Substitutions in a nanobody against Drosophila whacked

The target is TBC1 domain family member whacked (wkd) from Drosophila melanogaster.

Target sequence: MATAPRSLDTISLCSTVSSCPDRNGFYGGFQRTDKPKEPLSKAQIIAREKKWLYMIDNWSIYMSKNYKKIRDRCRKGIPKSVRPKAWFYLSGAYLLKKKNPNVYNELLEKPGNPTTIEEIKKDKHRQFPFHEMFLDEQKVGQIELFNVLKAYSIYNPKVGFCQAQAPIAAFLLMHLPAEDAFWVFVSVCDVYLQDYFIPGLEVIQNDAGILEGLLKKTCPPVYRHLQKHKVEPLLYMTDWFLCAMTRTLPWETLLRVWDCFLAEGIRVIFKVALVIIGASLSRHKVRKTCTGLCETLAVLRSPEEHIVEEEFIINNMMRLNLRVEDFQIEHTRQKARRAKQKAQQEAESSGSGNGHRRNMPTL

Starting nanobody, numbered sequentially along the chain: QVQLQESGGGLVQPGGSLRLSCAASGFTFSEYWMSWVRQAPGEGREWVSSISGSGGSTYYADSVKGRFTIARDNVKNTLYLLMDSLKSDDTAVYYCAKDSEYWLGDFDYWGQGTQVTVSS

Backbone model:
Amino acid sequence: MATAPRSLDTISLCSTVSSCPDRNGFYGGFQRTDKPKEPLSKAQIIAREKKWLYMIDNWSIYMSKNYKKIRDRCRKGIPKSVRPKAWFYLSGAYLLKKKNPNVYNELLEKPGNPTTIEEIKKDKHRQFPFHEMFLDEQKVGQIELFNVLKAYSIYNPKVGFCQAQAPIAAFLLMHLPAEDAFWVFVSVCDVYLQDYFIPGLEVIQNDAGILEGLLKKTCPPVYRHLQKHKVEPLLYMTDWFLCAMTRTLPWETLLRVWDCFLAEGIRVIFKVALVIIGASLSRHKVRKTCTGLCETLAVLRSPEEHIVEEEFIINNMMRLNLRVEDFQIEHTRQKARRAKQKAQQEAESSGSGNGHRRNMPTL
Amino acid sequence: QVQLQESGGGLVQPGGSLRLSCAASGFTFSEYWMSWVRQAPGEGREWVSSISGSGGSTYYADSVKGRFTIARDNVKNTLYLLMDSLKSDDTAVYYCAKDSEYWLGDFDYWGQGTQVTVSS
Repeated sequence: MATAPRSLDTISLCSTVSSCPDRNGFYGGFQRTDKPKEPLSKAQIIAREKKWLYMIDNWSIYMSKNYKKIRDRCRKGIPKSVRPKAWFYLSGAYLLKKKNPNVYNELLEKPGNPTTIEEIKKDKHRQFPFHEMFLDEQKVGQIELFNVLKAYSIYNPKVGFCQAQAPIAAFLLMHLPAEDAFWVFVSVCDVYLQDYFIPGLEVIQNDAGILEGLLKKTCPPVYRHLQKHKVEPLLYMTDWFLCAMTRTLPWETLLRVWDCFLAEGIRVIFKVALVIIGASLSRHKVRKTCTGLCETLAVLRSPEEHIVEEEFIINNMMRLNLRVEDFQIEHTRQKARRAKQKAQQEAESSGSGNGHRRNMPTL
Repeated sequence: QVQLQESGGGLVQPGGSLRLSCAASGFTFSEYWMSWVRQAPGEGREWVSSISGSGGSTYYADSVKGRFTIARDNVKNTLYLLMDSLKSDDTAVYYCAKDSEYWLGDFDYWGQGTQVTVSS
């Protein structure tokens, strides 16, 4: 179970933060949902299931001509009974499987890289969040998890295996048969989280910078607090992004976030992260107790329960005033920053003349 | 049970170099992210650098990129920080920290620290 937060207090902070008159999205964007969501009636559930099944039966038409309806229905939440099939279509795994009918089984027949196989075996043994399905080495869940991870490591040898992939694969296996889960996993790793898992894990550093820039726009007092205490985003966001929130969110919230994530892509992960960061640190009272690196990280790693509740996350994610252009601006800025840093590092290495490189091993 | 012991600090002139070491025991060293964190006089703790269990992934704070290199020797259970082009702003006590099993940011065990002083 993910960390349970304490109840409440974004509304309380907003009412006490008279020093933040500019609602330019910071405090007004993080409001507690005061009314519990009413359970859907049986008739409402059936109606939504029928709409989803019709949409799946006409998938190419909806994707090409009415994507907004797919997105809006994902934001409402996919009915439990149709969610596995909806995810299979949303991810594009349906097409991947159709184009590659024998590939999964062929990959399973291959031996794989021995070092990678040993890494997968060790990681399976260390998985705590998968208790229900993955308790026993001899149970189907553990066997299927190994098979999916092995098949992927052979399918994309540039990546091989990254420990962060195990919770994603396990999560998909809880919903889908092994081959279907494999193709959704391929899509997530290779398209949604493109290049995240290449050894060195350098790509996520760019997204950490994008998140920081978006935080400056959406939550300036929180951004300033993190800057003051030199809290680098990689310290709190790496697990959130590499594992696509599978180790971070409570079960029902995770399902709703993935309904949106598979429809709208990585921007959903960014938005969820901004809600968690902003809501956790928006109160001046909380920032006063976060006087250093470790205290601030502790708050971000253990968000209050109400912050990670389903309706809070989804509603506040949608209330963030962030457009595709905002992400593009930050992406461009971070790409330029990385290029400048790389050029400076190369100039410093050449200028020293001593033959040392920054990647020289110790000994 | 977990023990971390830093060494290699000292007094150095601006532009100089130092190598810090951290001897680790009481856990399976190669399975954990390791970090360097520093604390200047009168300041809060500042993350410096982290390295994955295998050594395949390294991260640096912006303030030290291009000047510092983190490394580990999983045979000797030793973490290193190679510091070049030192500045007065690098004056601090440097701590070796063991991170959680999966990812960085927990800093669950700390060494005693080693003093680095860069004279102006």

All structures and binding effects here are computed predictions, and none is measured.

The first mutant changes the binder's serine 57 to histidine, tryptophan 103 to isoleucine and leucine 104 to tryptophan, and is predicted to render it far less potent. Originally, Ser57 in the CDR2 loop rests against target Gly200 and Leu201. In CDR3, Trp103 meets target Asp239, while Leu104 touches target Leu234 and Leu235 and hydrogen-bonds through its backbone to target Arg301. The mutant has no reliable placement, so contacts cannot identify the cause. The starting design remains the baseline.

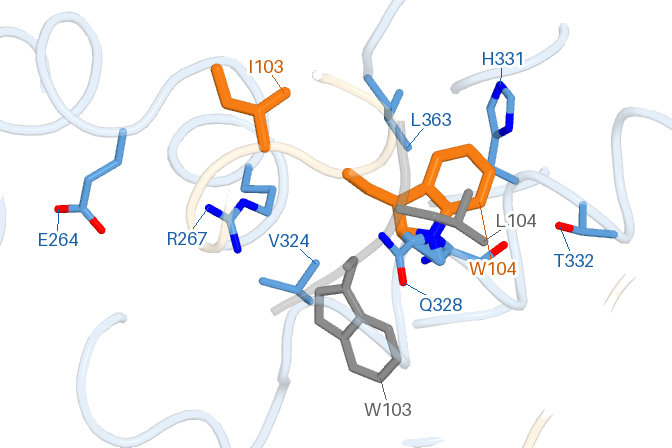
Leucine 104 to tryptophan and tryptophan 103 to isoleucine near target Glu264, Arg267 and His331, with the old binder overlaid on the new pose (old side chains gray, new orange, target blue). Each close-up shows one of several predicted models, with close polar atoms joined by dashes; the text counts only contacts that most of the models share.

Changing serine 52 to arginine, aspartate 62 to lysine and tryptophan 103 to phenylalanine appears, in the computation, to be about neutral. Arg52 in CDR2 reaches target Leu201, where serine had no steady partner, and Phe103 stays against target Asp239. Framework Lys62 relieves a like-charge pairing with target Glu232 and forms a salt bridge to target Glu212, but trades attraction to target Arg337 for likely repulsion. Gains and costs may cancel, and the baseline stays.

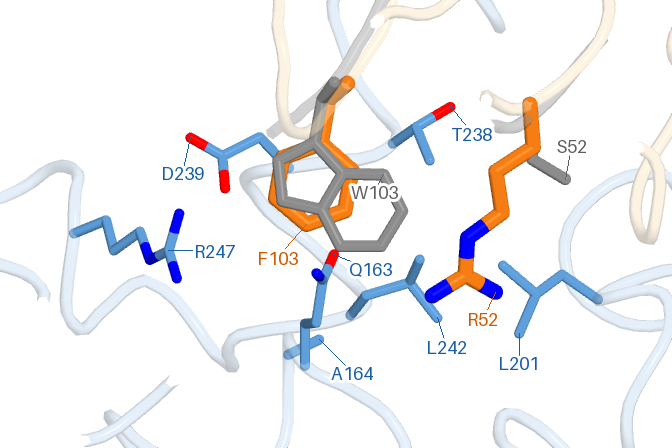
Tryptophan 103 to phenylalanine and serine 52 to arginine, with target Leu201, Thr238 and Asp239.

For serine 35 to histidine, alanine 61 to valine and tryptophan 103 to phenylalanine, the model expects binding to rise. Position 35 in CDR1 has no steady target contact either way. Framework Val61 presses against target Glu232, which alanine only grazed, and the ring at 103 moves from target Asp239 to Gln163, Ala164 and Cys243. Improved packing is a plausible reason, though no substitution is tested alone. All three enter the baseline.

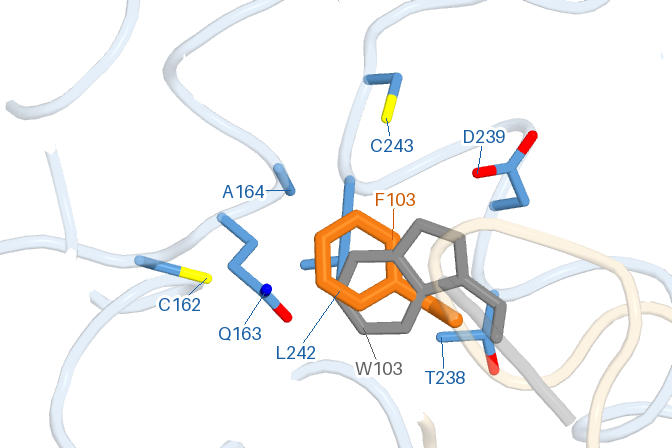
Tryptophan 103 to phenylalanine, with target Gln163, Ala164, Asp239 and Cys243.

Returning histidine 35 to serine and valine 61 to alanine, while changing serine 57 to aspartate, renders the modelled binder far less potent. Ser35 has no steady partner, Ala61 loosens contact with target Glu232, and Asp57 keeps target Leu201 but loses Gly200. The binder's Tyr59 also loses its hydrogen bond to the backbone of that leucine. A charge beside a nonpolar side chain may be costly, although the reversions could contribute. The baseline is unchanged.

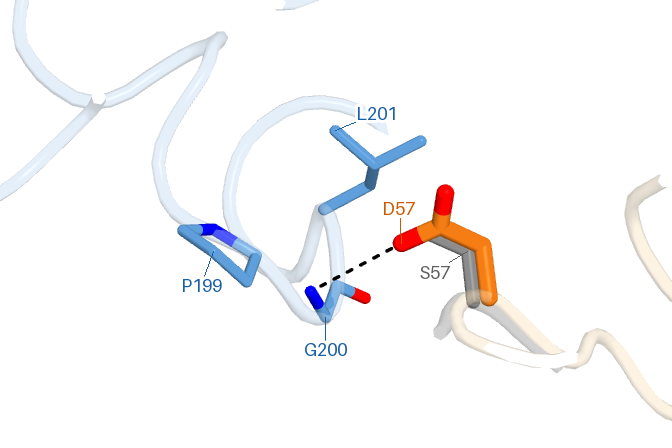
Serine 57 to aspartate, with target Pro199, Gly200 and Leu201.

By the prediction, tyrosine 102 to histidine with phenylalanine 103 to serine appears to compromise binding severely. In the baseline CDR3, Tyr102 lies against target Arg126, Gln163 and Arg247 and hydrogen-bonds to target Gln127, while Phe103 covers the patch around target Ala164. Shrinking both plausibly removes too much packing surface, but the mutant's placement is too uncertain to show this. Neither substitution is kept.

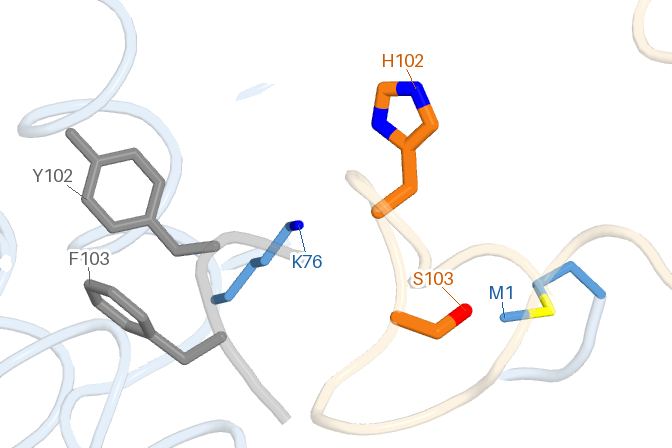
Tyrosine 102 to histidine and phenylalanine 103 to serine near target Met1 and Lys76, with the old binder overlaid on the new pose.

For histidine 35 to serine, valine 61 to alanine, phenylalanine 103 to tyrosine and leucine 104 to phenylalanine, the model expects binding to rise slightly. Tyr103 shifts onto target Asp239 and Arg301. Phe104 keeps target Leu234 and Thr238, adds Leu235 and restores the backbone hydrogen bond to Arg301. Ser35 and Ala61 again offer little contact, and their being tolerated here casts more suspicion on Asp57 in the fourth mutant. This design becomes the baseline.

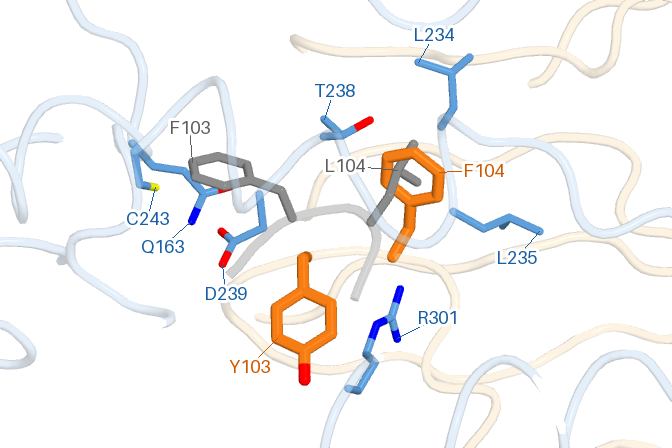
Leucine 104 to phenylalanine and phenylalanine 103 to tyrosine, with target Leu234, Leu235, Asp239 and Arg301.

Tyrosine 103 to phenylalanine, alone, is predicted to render the binder less potent. Without its hydroxyl, the ring leaves target Arg301 and spreads across Ala164, Thr238, Asp239, Leu242, Cys243 and Arg247. The binder's neighboring Phe104 loses target Thr238 and its backbone bond to Arg301. Broader contact is therefore no guarantee of improvement, and a polar tip may help position this loop. Tyr103 stays.

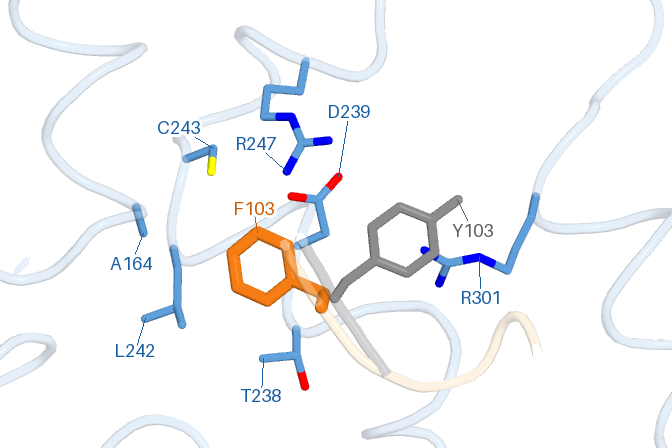
Tyrosine 103 to phenylalanine, with target Ala164, Asp239, Leu242 and Arg301.

In the model, glutamate 101 to tyrosine appears to compromise binding. This CDR3 glutamate forms a salt bridge with target Arg126. Tyrosine still touches that arginine and adds a hydrogen bond to target Asp123, but carries no charge. Losing the pairing may explain the decline, although the binder's Glu31 takes up a bridge to Arg126 and other contacts shift too. Glu101 is retained.

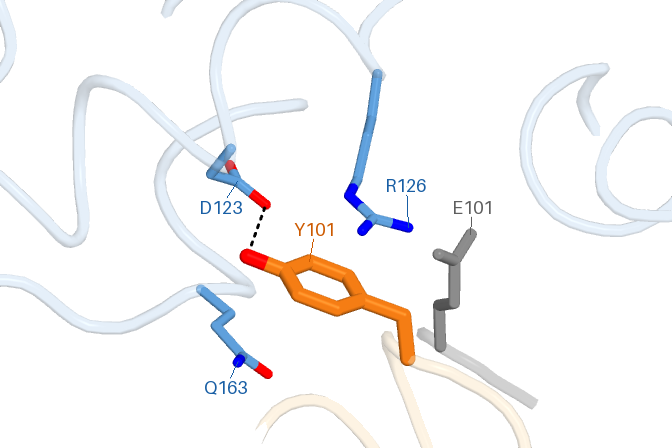
Glutamate 101 to tyrosine, with target Asp123, Arg126 and Gln163.

For serine 52 to arginine, tyrosine 103 to phenylalanine and phenylalanine 104 to leucine, the model expects binding to fall sharply. The replaced rings had covered target Leu234, Leu235, Asp239 and Arg301, and no dependable new arrangement emerges to explain the loss. This sequence differs from the second mutant, which does settle on the target, only in having Asp62 instead of lysine, hinting that lysine helps there. The baseline stands.

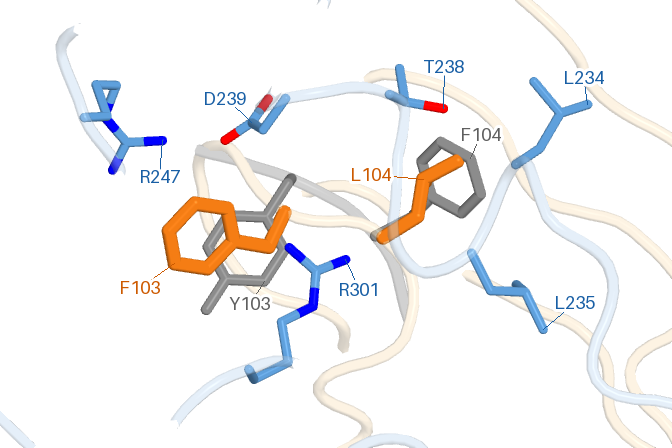
Phenylalanine 104 to leucine and tyrosine 103 to phenylalanine, with target Leu234, Leu235, Asp239 and Arg301.

Tyrosine 59 to aspartate renders the binder far less potent in the prediction. This CDR2 ring lies across target Leu201, Ile204, Gln205, Leu234 and Thr238. With aspartate, the model cannot place the binder confidently, probably because a short, charged side chain suits this largely nonpolar surface poorly. Tyr59 remains.

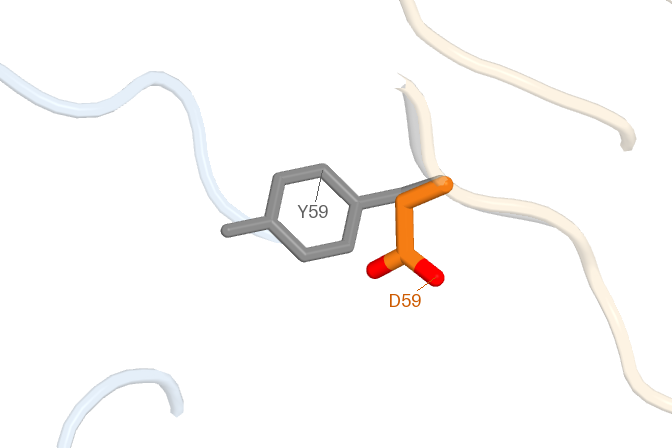
Tyrosine 59 to aspartate, with the old binder overlaid on the new pose and no target residue near enough to draw.

As computed, changing aspartate 62 to lysine, tyrosine 103 to arginine and phenylalanine 104 to leucine appears to boost binding slightly. Lys62 gives up the salt bridge to target Arg337 for one to Glu212, and its backbone hydrogen-bonds to target Glu232. Arg103 stays against target Asp239 and Arg301, despite sharing the latter's charge. Leu104 covers less surface but keeps target Leu235 and the backbone bond to Arg301, and the binder's Tyr59 regains its bond to target Leu201. Better charge matching at 62 may contribute, though this mutant does not isolate it. All three join the baseline.

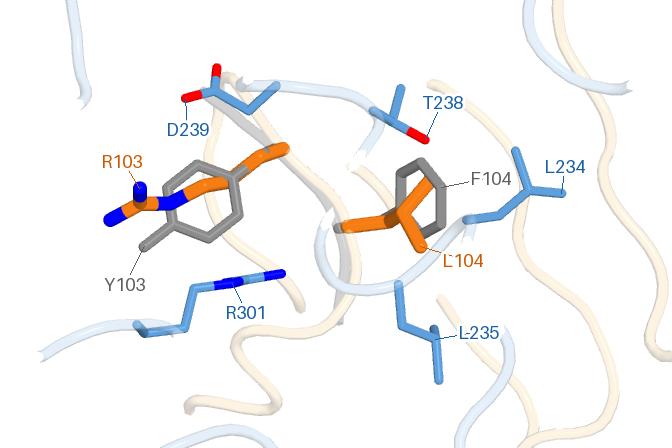
Phenylalanine 104 to leucine and tyrosine 103 to arginine, with target Leu235, Asp239 and Arg301.

For serine 52 to arginine with arginine 103 to tyrosine, the model expects binding to fall. Arg52 only brushes target Phe161, Cys162, Gln163 and Leu201. Tyr103 keeps target Asp239 but loses Arg301, shedding the packing along with the like-charge pairing. Either that lost contact or the added bulk at 52 could be responsible, and neither substitution is kept.

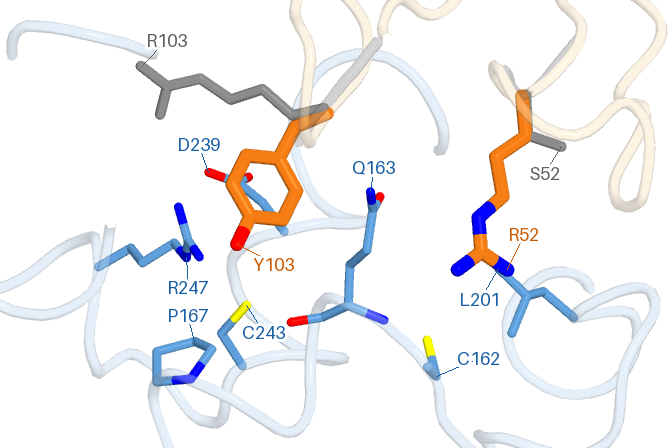
Arginine 103 to tyrosine and serine 52 to arginine, with target Cys162, Gln163, Leu201 and Asp239.

Serine 54 to arginine with aspartate 106 to glutamate is predicted to render the binder far less potent. Ser54 in CDR2 has no steady partner, whereas Asp106 in CDR3 forms a salt bridge with target Arg301. A longer acid might misalign that bridge, or arginine might crowd CDR2, but without a credible bound structure both remain guesses. The baseline holds.

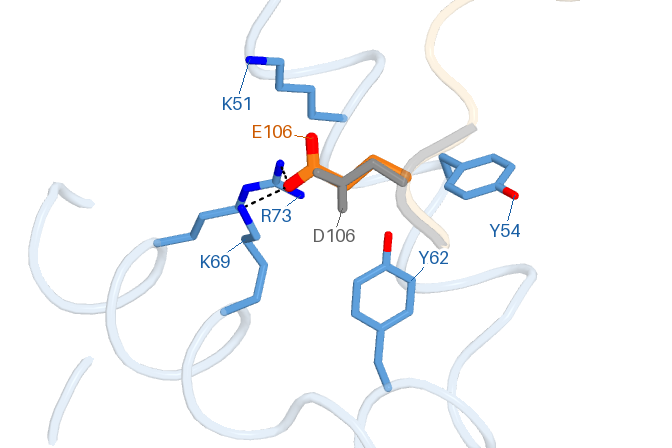
Aspartate 106 to glutamate near target Lys51, Lys69 and Arg73, with the old binder overlaid on the new pose.

According to the model, changing serine 52 to arginine, tyrosine 59 to tryptophan and arginine 103 to phenylalanine appears to compromise binding. Arg52 reaches target Leu201, and Trp59 touches more of the target but forfeits the hydrogen bond to that leucine's backbone. Phe103 leaves target Arg301 for the patch around Ala164 and Leu242, and the binder's Lys65 loses its bond to target Gln205. Extra packing seems not to repay the lost polar contacts, and the baseline is retained.

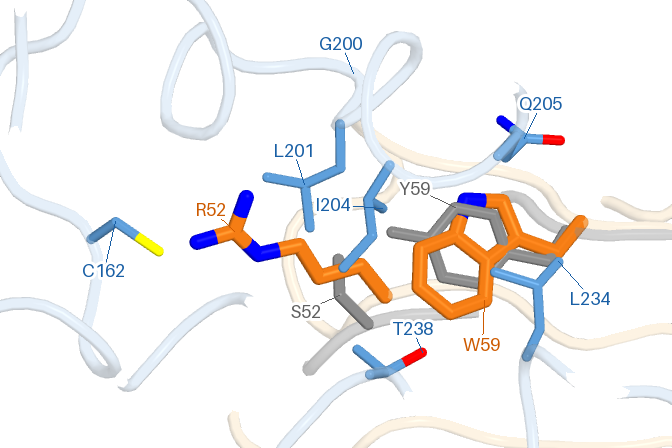
Tyrosine 59 to tryptophan and serine 52 to arginine, with target Leu201, Ile204, Gln205 and Leu234.

The best design overall is the eleventh mutant: QVQLQESGGGLVQPGGSLRLSCAASGFTFSEYWMSWVRQAPGEGREWVSSISGSGGSTYYAKSVKGRFTIARDNVKNTLYLLMDSLKSDDTAVYYCAKDSEYRLGDFDYWGQGTQVTVSS

It differs from the start only by aspartate 62 to lysine and tryptophan 103 to arginine. Its predicted binding is far better, with moderate confidence in the modelled interface.

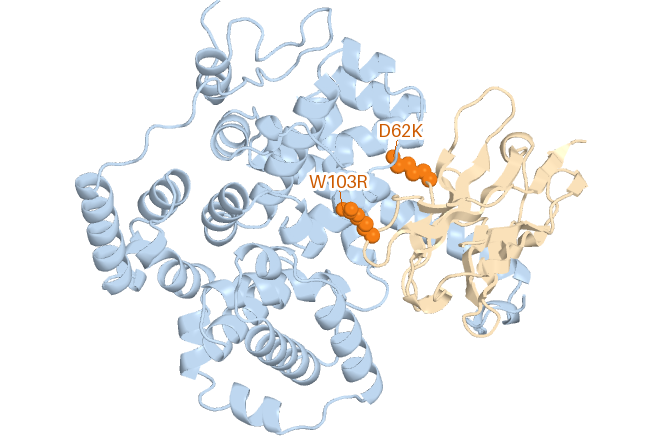
The final complex, with the target pale blue, the binder pale orange and side chains that differ from the start as orange spheres.

Against this target, the predictions favor a CDR3 that stays engaged with target Arg301: arginine or tyrosine at 103, leucine or phenylalanine at 104 against target Leu235, and aspartate at 106. They also favor Glu101 opposite target Arg126, and Tyr59, which supplies both a ring and a hydroxyl near target Leu201. Lysine at 62 appears to suit target Glu212 and Glu232. Binder Tyr102 meets target Arg247, while binder Trp47, Phe107 and Trp110 provide further aromatic packing that these mutants leave untested.

The predictions disfavor aspartate at 59, tyrosine at 101 and, less certainly, aspartate at 57 or shrinking 102 and 103 together. No mutant with arginine at 52 or 54 improves on its baseline, though neither is tried alone. Phenylalanine at 103 depends on context: it belongs to one improved mutant, but fares worse than tyrosine when compared directly.